Side-chain replacements in a nanobody against the ferric-uptake regulator

The site on the ferric-uptake regulator poses a problem of mixed chemistry. Isoleucines and a phenylalanine lie among a glutamate, a glutamine and several lysines, many of them in loops, so a binder has to cover nonpolar surface without leaving polar groups stranded. Nothing here is measured: both the structures and the effects on binding are computed predictions.

Target sequence: MKFSKQRELILNAVRDNTVHPTADYIYDYLKKDNPNLSLGTVYRNLSQLVNHGFIQKVSIPGFPDRFDGNISEHNHMTCEICGNIQDIQCDTLRNIPSVISDELGLEITSCNVILQGICKNCKNKKM

Starting nanobody sequence: QVQLVESGGALVQPGGSLRLSCAASGFTSPIGIARWYRQAPGKEREWVAGIHIKREIASYEDSVEGRFTISRDDARNTVYLQMNSLKPEDTAVYYCAARQETDTRPDGFYWGQGTQVTVSS

In silico complex, binder last:
Amino acid sequence: MKFSKQRELILNAVRDNTVHPTADYIYDYLKKDNPNLSLGTVYRNLSQLVNHGFIQKVSIPGFPDRFDGNISEHNHMTCEICGNIQDIQCDTLRNIPSVISDELGLEITSCNVILQGICKNCKNKKM
Amino acid sequence: QVQLVESGGALVQPGGSLRLSCAASGFTSPIGIARWYRQAPGKEREWVAGIHIKREIASYEDSVEGRFTISRDDARNTVYLQMNSLKPEDTAVYYCAARQETDTRPDGFYWGQGTQVTVSS
Repeated sequence: MKFSKQRELILNAVRDNTVHPTADYIYDYLKKDNPNLSLGTVYRNLSQLVNHGFIQKVSIPGFPDRFDGNISEHNHMTCEICGNIQDIQCDTLRNIPSVISDELGLEITSCNVILQGICKNCKNKKM
Repeated sequence: QVQLVESGGALVQPGGSLRLSCAASGFTSPIGIARWYRQAPGKEREWVAGIHIKREIASYEDSVEGRFTISRDDARNTVYLQMNSLKPEDTAVYYCAARQETDTRPDGFYWGQGTQVTVSS
């Protein structure tokens, strides 16, 4: 895959972001220093980066697609109260496929876990 | 036929109060989670308040905390938003979203059509 300056900017914005950004977030983030960048260019480059395996697309039902520069397996939690999505980095979740494969004599080839709960901000608020 | 219907939107003066209602019909179990959103003209829809009924946790966007209160009826088929000390910047269409307690899908929320709140002198 040949990298243009704009594609590299978009890739770095996804990889450097600790939240899983939407295309609109990436556009708003980059437009301040790149006023000629179009939203269409952002969408096109994100699609190409996904198709070539440099980033992954995170699709959670009922939410806009998000993009993740960490192409290794990890998980997300949606907050039931405010609707925010956060990244969950947890060895226990990462190891589920291998532990179950060893324990039951299986070869698990993919595992997708969507967690739902109450985020720290909402949990710390009183009724 | 599942429906959420908001009501209670009105024109009020600054400092006034309103109570919005969100009535669910067609649910096969009570409301488990409810949220209020608002959208001012030319702005993005923003989350205002939410409640997890079984966990008894309510949370609020910072600009409304202390002024707005989310609650529900005993049958858990109607959710309320009590809005006190209203300001002109609270002017918006208010939307209710709710999910049944037996539904665990992230996209299991139904949305109402909205009710207009206008705060002006």

Residues are numbered sequentially along each chain, not by an antibody scheme. The starting nanobody is the first running best.

Round 1 makes two replacements, H52I in CDR2 and R99H in CDR3. The binder's His52 rests against the target's Glu80, Ile81 and Ile118, while Arg99 forms a salt bridge with target Glu80 and a hydrogen bond to Gln116. With H52I and R99H, this binder is predicted to hold the target more loosely. The variant cannot be placed with confidence, so its contacts are unknown. Histidine is shorter than arginine and usually neutral, and isoleucine lacks a polar ring, so either change could disturb the fit around Glu80. Neither is kept.

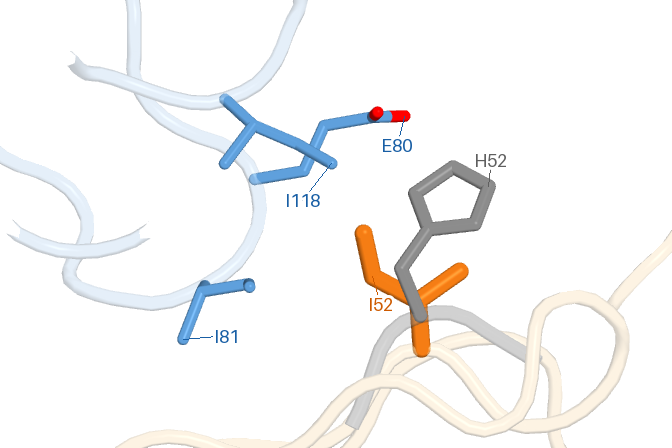
H52I beside target Glu80, Ile81 and Ile118, with the old side chain in gray, the new one in orange and target residues in blue. These views use one predicted model apiece and draw its polar contacts as dashes; the text goes by what most predictions agree on, which may be fewer bonds.

Round 2 tries A58M in CDR2, where the binder's alanine touches target Met127 at the end of the chain. Taken on its own, A58M appears neutral for predicted binding. The methionine only grazes target Lys125. Its extra length seems to find no pocket to fill, and the running best keeps Ala58.

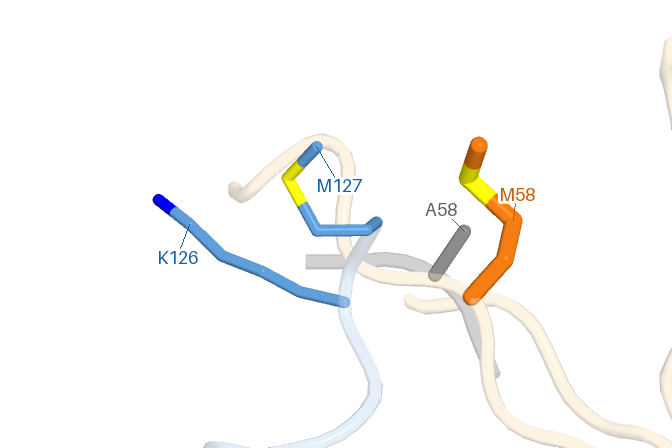
A58M with target Lys126 and Met127.

Round 3 pairs R35Y in CDR1 with G50Y in CDR2. The binder's Arg35 hydrogen-bonds to the backbone of target Cys79, Glu80 and Ile81 and lies against Ile81, which binder Gly50 just brushes. The pair is expected to make a far looser binder than the running best. No reliable arrangement of the complex emerges. Tyrosine cannot donate hydrogen bonds to several carbonyls as arginine can, and a ring in place of glycine may crowd the same target loop. This round cannot separate the two effects, and both replacements are dropped.

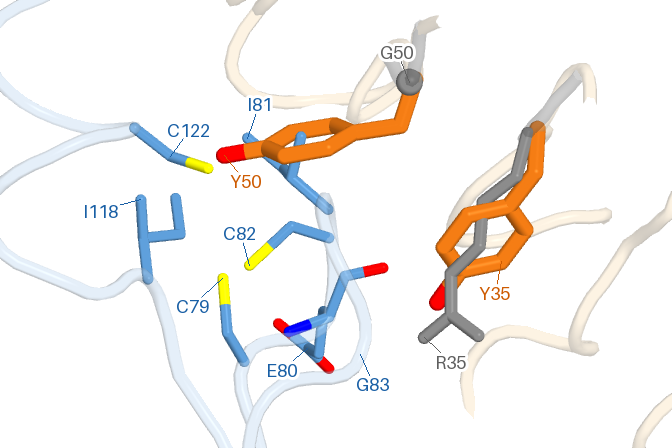
R35Y and G50Y laid onto the earlier design's pose, near target Cys79 through Gly83, Ile118 and Cys122.

Round 4 turns to R55M in CDR2, where the binder's arginine leans on target Ile118. Relative to the running best, the computed affinity is lowered. The variant's position on the target is uncertain, so contacts do not explain the loss. Methionine would seem a natural partner for isoleucine, which suggests that arginine's charge or reach contributes something beyond that contact. Arg55 stays.

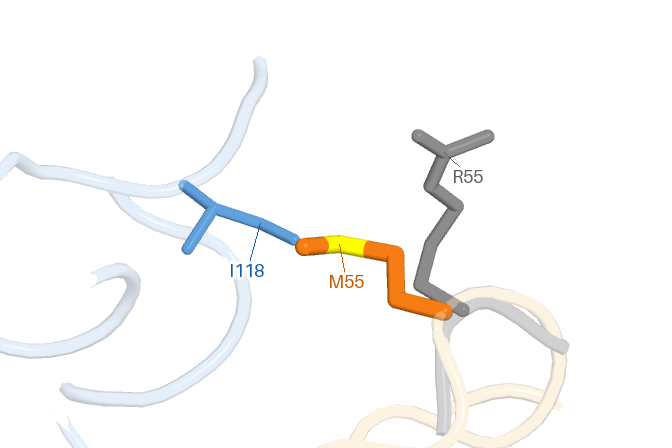
R55M laid onto the earlier design's pose, beside target Ile118.

Round 5 tries I57L in CDR2, where the binder's isoleucine contacts target Ile81. With I57L, the modelled complex seems more tightly bound. Leucine keeps Ile81 and also reaches target Ile118, Lys123 and Lys126, and the neighbouring binder Ala58 gains a backbone-to-backbone hydrogen bond with target Lys125. In exchange, binder His52 loses its packing against Glu80 and Ile118, and binder Glu65 its packing against Lys125. Leucine branches one carbon farther from the backbone than isoleucine, which plausibly lets it settle between the target's isoleucines and the nonpolar stems of its lysines. I57L is carried forward.

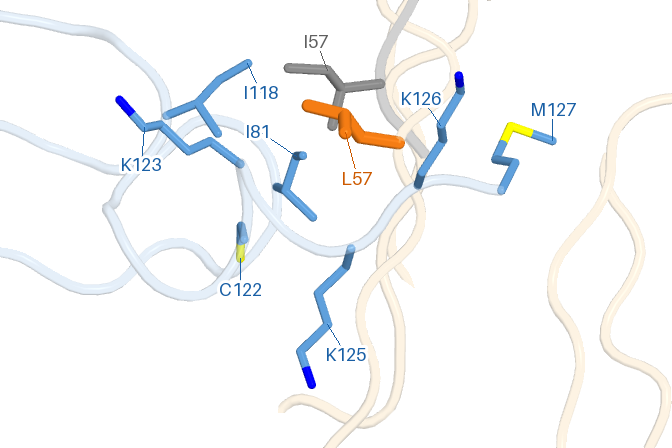
I57L among target Ile81, Ile118, Lys123, Lys125 and Lys126.

Round 6 makes P106I in CDR3, where the binder's proline sits against target Gln116. When P106I is introduced, the predicted complex is tighter. Isoleucine retains Gln116 and adds target Ile114, two positions away on the same strand and therefore on the same face. The added nonpolar contact is a likely reason, although release from proline's backbone constraint may also help the loop. The running best now carries I57L and P106I.

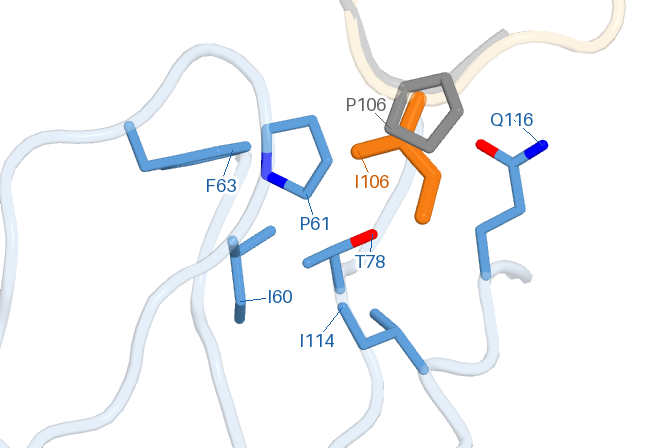
P106I with target Ile60, Phe63, Ile114 and Gln116.

Round 7 tries I106A, shortening the binder side chain that meets target Ile114 and Gln116. With alanine there, this binder is predicted to bind more loosely. Ala106 still touches Gln116 but no longer reaches Ile114, and the binder's framework Glu44 loses a hydrogen bond to the backbone of target Tyr25. Alanine is also free of proline's ring, so the comparison suggests that isoleucine's nonpolar bulk itself matters. Ile106 is retained.

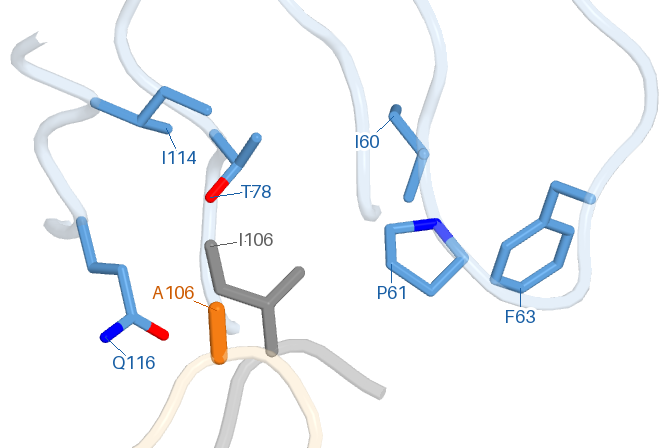
I106A with target Ile60, Phe63, Ile114 and Gln116.

Round 8 introduces L57R, at the binder leucine that lies among target Ile81, Ile118, Lys123 and Lys126. By itself, L57R appears to disfavor binding in the prediction. Arginine keeps Ile118 and Lys123 and hydrogen-bonds to the Lys123 backbone, while binder His52 gains packing and a hydrogen bond with target Glu80. However, position 57 gives up Ile81 and Lys126, and the hydrogen bonds from binder Ala58 to target Lys125 and from binder Glu44 to target Tyr25 disappear. The new polar contacts probably do not repay the lost fit, and a positive charge among lysines may add to the cost. Leu57 stays.

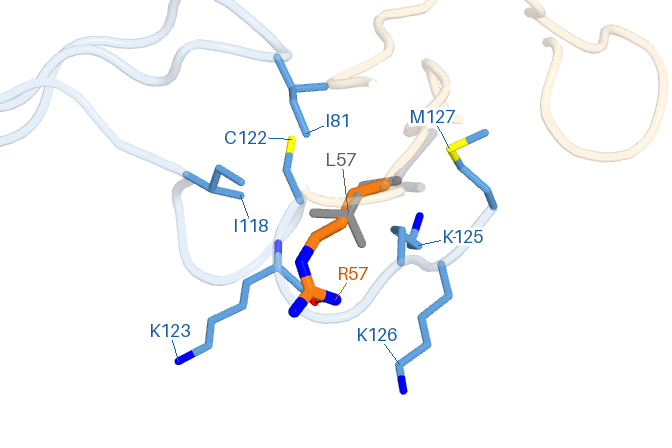
L57R among target Ile81, Ile118, Lys123, Lys125 and Lys126.

Round 9 tries I106E, placing a carboxylate where the binder's isoleucine meets target Ile114 and Gln116. I106E is expected to make the nanobody a looser binder than the running best. Glutamate hydrogen-bonds to Gln116 and touches target Phe63, but leaves Ile114. Binder Thr104 loses its backbone hydrogen bond to Gln116, while binder Arg35 gains one to the backbone of target Ile81. The glutamate thus seems merely to trade one bond to Gln116 for another, while bringing a charge into largely nonpolar surroundings. The running best is unchanged.

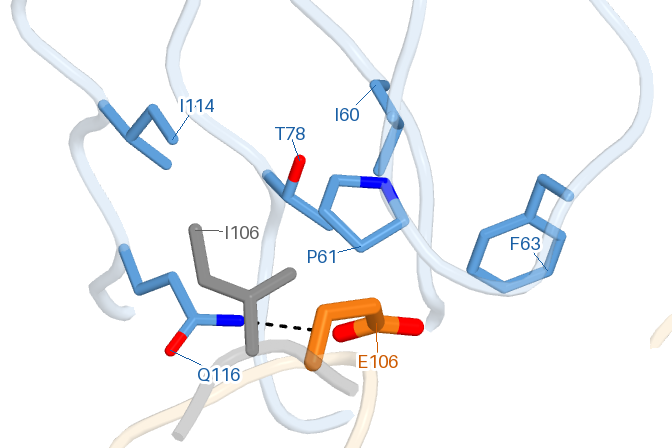
I106E with target Ile60, Phe63, Ile114 and Gln116.

Round 10 combines R99K and D107G in CDR3. The binder's Arg99 has its salt bridge to target Glu80 and its hydrogen bond to Gln116, and Asp107 rests on target Pro61. Considered together, the replacements raise the computed affinity above that of the running best. Lys99 only skims Glu80 and Gln116, but the backbones of binder Gly107 and Arg105 now hydrogen-bond to Gln116, taking over from Thr104. Binder Ile106 exchanges target Ile114 for Ile60, and binder Phe109 comes against target Phe63. Glycine's flexibility may let the loop settle into a better fit, though neither replacement is tested alone and the credit cannot be assigned. Both are carried forward.

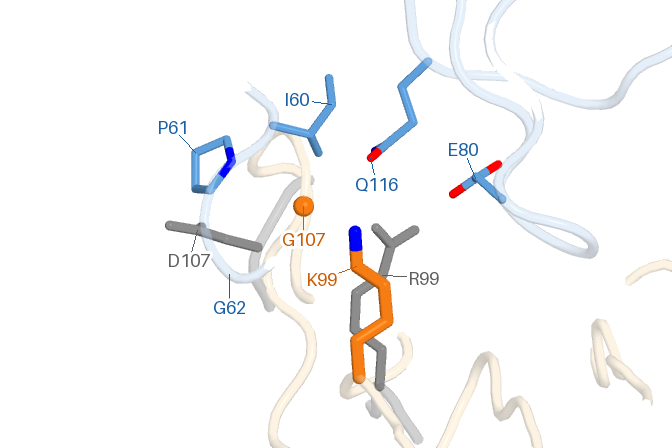
R99K and D107G with target Ile60, Pro61, Gly62, Glu80 and Gln116.

Round 11 makes E56G in CDR2, where the binder's glutamate shares a backbone-to-backbone hydrogen bond with target Met127. With E56G, the modelled complex seems about as tightly bound as before. Glycine makes the same bond, which needs no side chain, and this probably explains the indifference. The running best keeps Glu56.

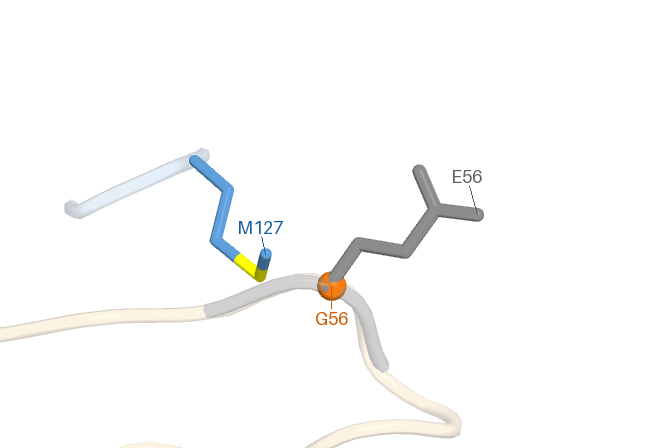
E56G beside target Met127.

Round 12 pairs R35W with L57Y. At this stage the binder's Arg35 hydrogen-bonds to the backbone of target Cys79 and Glu80 and lies against Ile81, while Leu57 contacts target Ile81, Ile118, Lys123 and Lys126. When the two aromatics are introduced, the predicted complex is far weaker. There is no trustworthy placement from which to read new contacts. Tryptophan is unlikely to reproduce arginine's hydrogen bonds, and either ring could crowd Ile81, so the blame may lie with one or both. Neither is kept.

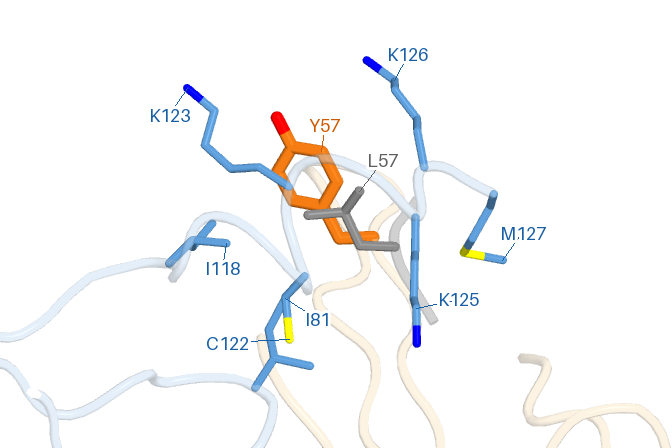
L57Y among target Ile81, Ile118, Lys123, Lys125 and Lys126.

Round 13 tries G50L with K99Y. Both binder positions make only glancing contact, Gly50 with target Ile81 and Lys99 with target Glu80 and Gln116. Carrying G50L and K99Y, this binder is predicted to hold the target far more loosely. How it would sit is unresolved. Leucine may not fit in the space that glycine leaves, and tyrosine removes a positive charge near Glu80 while adding bulk, but the two effects are confounded. The running best stands.

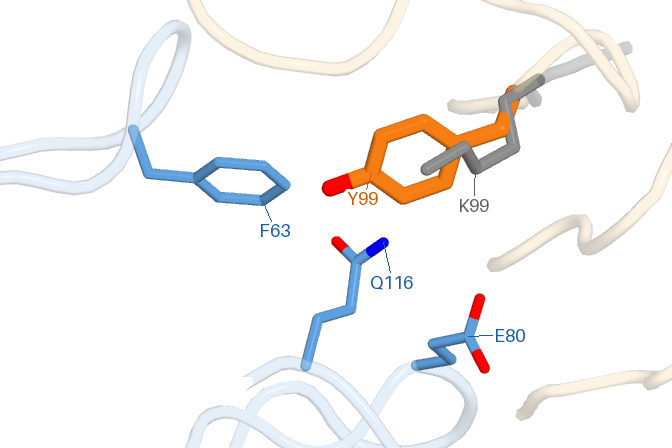
K99Y laid onto the earlier design's pose, with target Phe63, Glu80 and Gln116.

Round 14 makes I106F, at the binder isoleucine that now lies against target Ile60 and Gln116. Taken alone, I106F appears to weaken predicted binding. The ring touches a broad patch of the target, comprising Ile60, Pro61, Thr78, Ile114, Leu115 and Gln116. Meanwhile binder Phe109 loses target Phe63, and binder Trp111 loses its hydrogen bond to the backbone of target Gly62. The larger side chain seems to win its contacts at its neighbours' expense, a reason to judge any replacement across the whole interface. Ile106 stays.

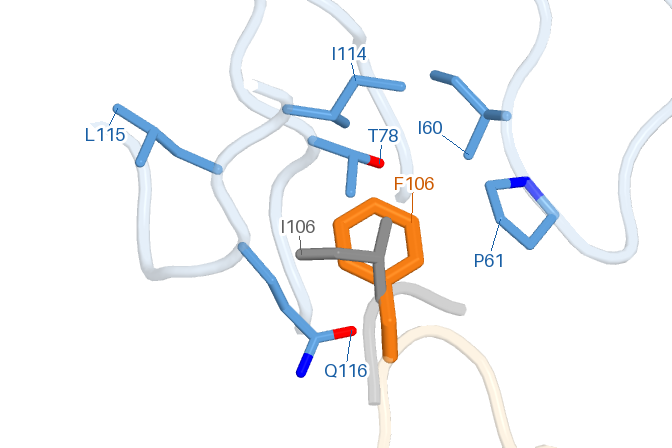
I106F with target Ile60, Pro61, Thr78, Ile114, Leu115 and Gln116.

Round 15 tries G50F, at the binder glycine that lightly brushes target Ile81. G50F is expected to make a far looser binder than the running best. The variant finds no dependable position on the target. The likely reason is crowding, with the target's Ile81 loop approaching too closely to leave room for a ring. Since this single replacement suffices for a large loss, bulk at position 50 could also account for rounds 3 and 13, though that does not clear the other replacements made there. Gly50 is retained.

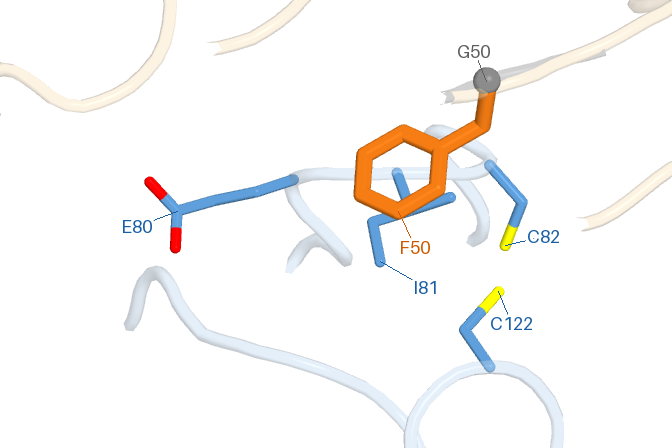
G50F laid onto the earlier design's pose, with target Glu80, Ile81, Cys82 and Cys122.

The best design overall is the one from round 10, carrying I57L, R99K, P106I and D107G. It is predicted to bind far better than the starting nanobody, with moderate confidence in the modelled interface.

Final nanobody sequence: QVQLVESGGALVQPGGSLRLSCAASGFTSPIGIARWYRQAPGKEREWVAGIHIKRELASYEDSVEGRFTISRDDARNTVYLQMNSLKPEDTAVYYCAAKQETDTRIGGFYWGQGTQVTVSS

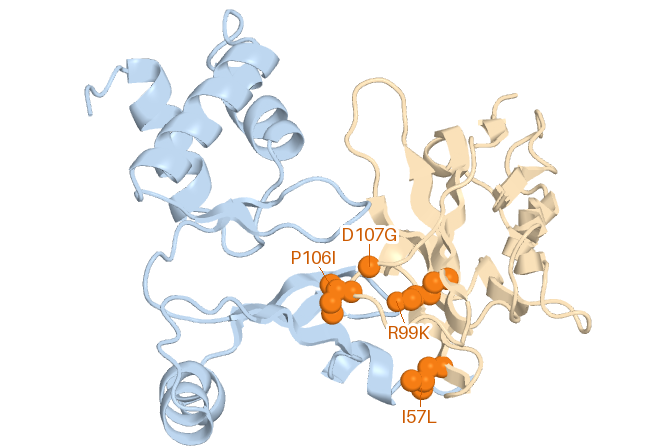
The whole final complex, with the target in pale blue, the binder in pale orange and the side chains that differ from the start as orange spheres.

The predictions favor a binder that closely surrounds the target's Ile81 loop. Binder Arg35 and Trp47 hydrogen-bond to its backbone, His52 and Arg55 cover the nearby target Ile118, and Gly50 appears to leave necessary room. At binder position 57 they favor leucine over isoleucine or arginine, as a nonpolar link between the target's Ile81, Ile118 and lysine-rich tail. The flanking positions 56 and 58 hold that tail through backbone hydrogen bonds, and each tolerates the one replacement tried.

In CDR3 the predictions favor a medium-sized nonpolar side chain at 106, where isoleucine does better than proline, alanine, glutamate or phenylalanine. They also favor Lys99 and Gly107 as a pair, with the loop backbone bonding to target Gln116 and binder Phe109 joining Tyr37 and Trp111 around target Phe63. Above all, they argue against bulk at binder position 50. They also disfavor methionine at 55 and, on the evidence of paired replacements only, aromatics at 35 or 57, isoleucine at 52, and histidine or tyrosine at 99.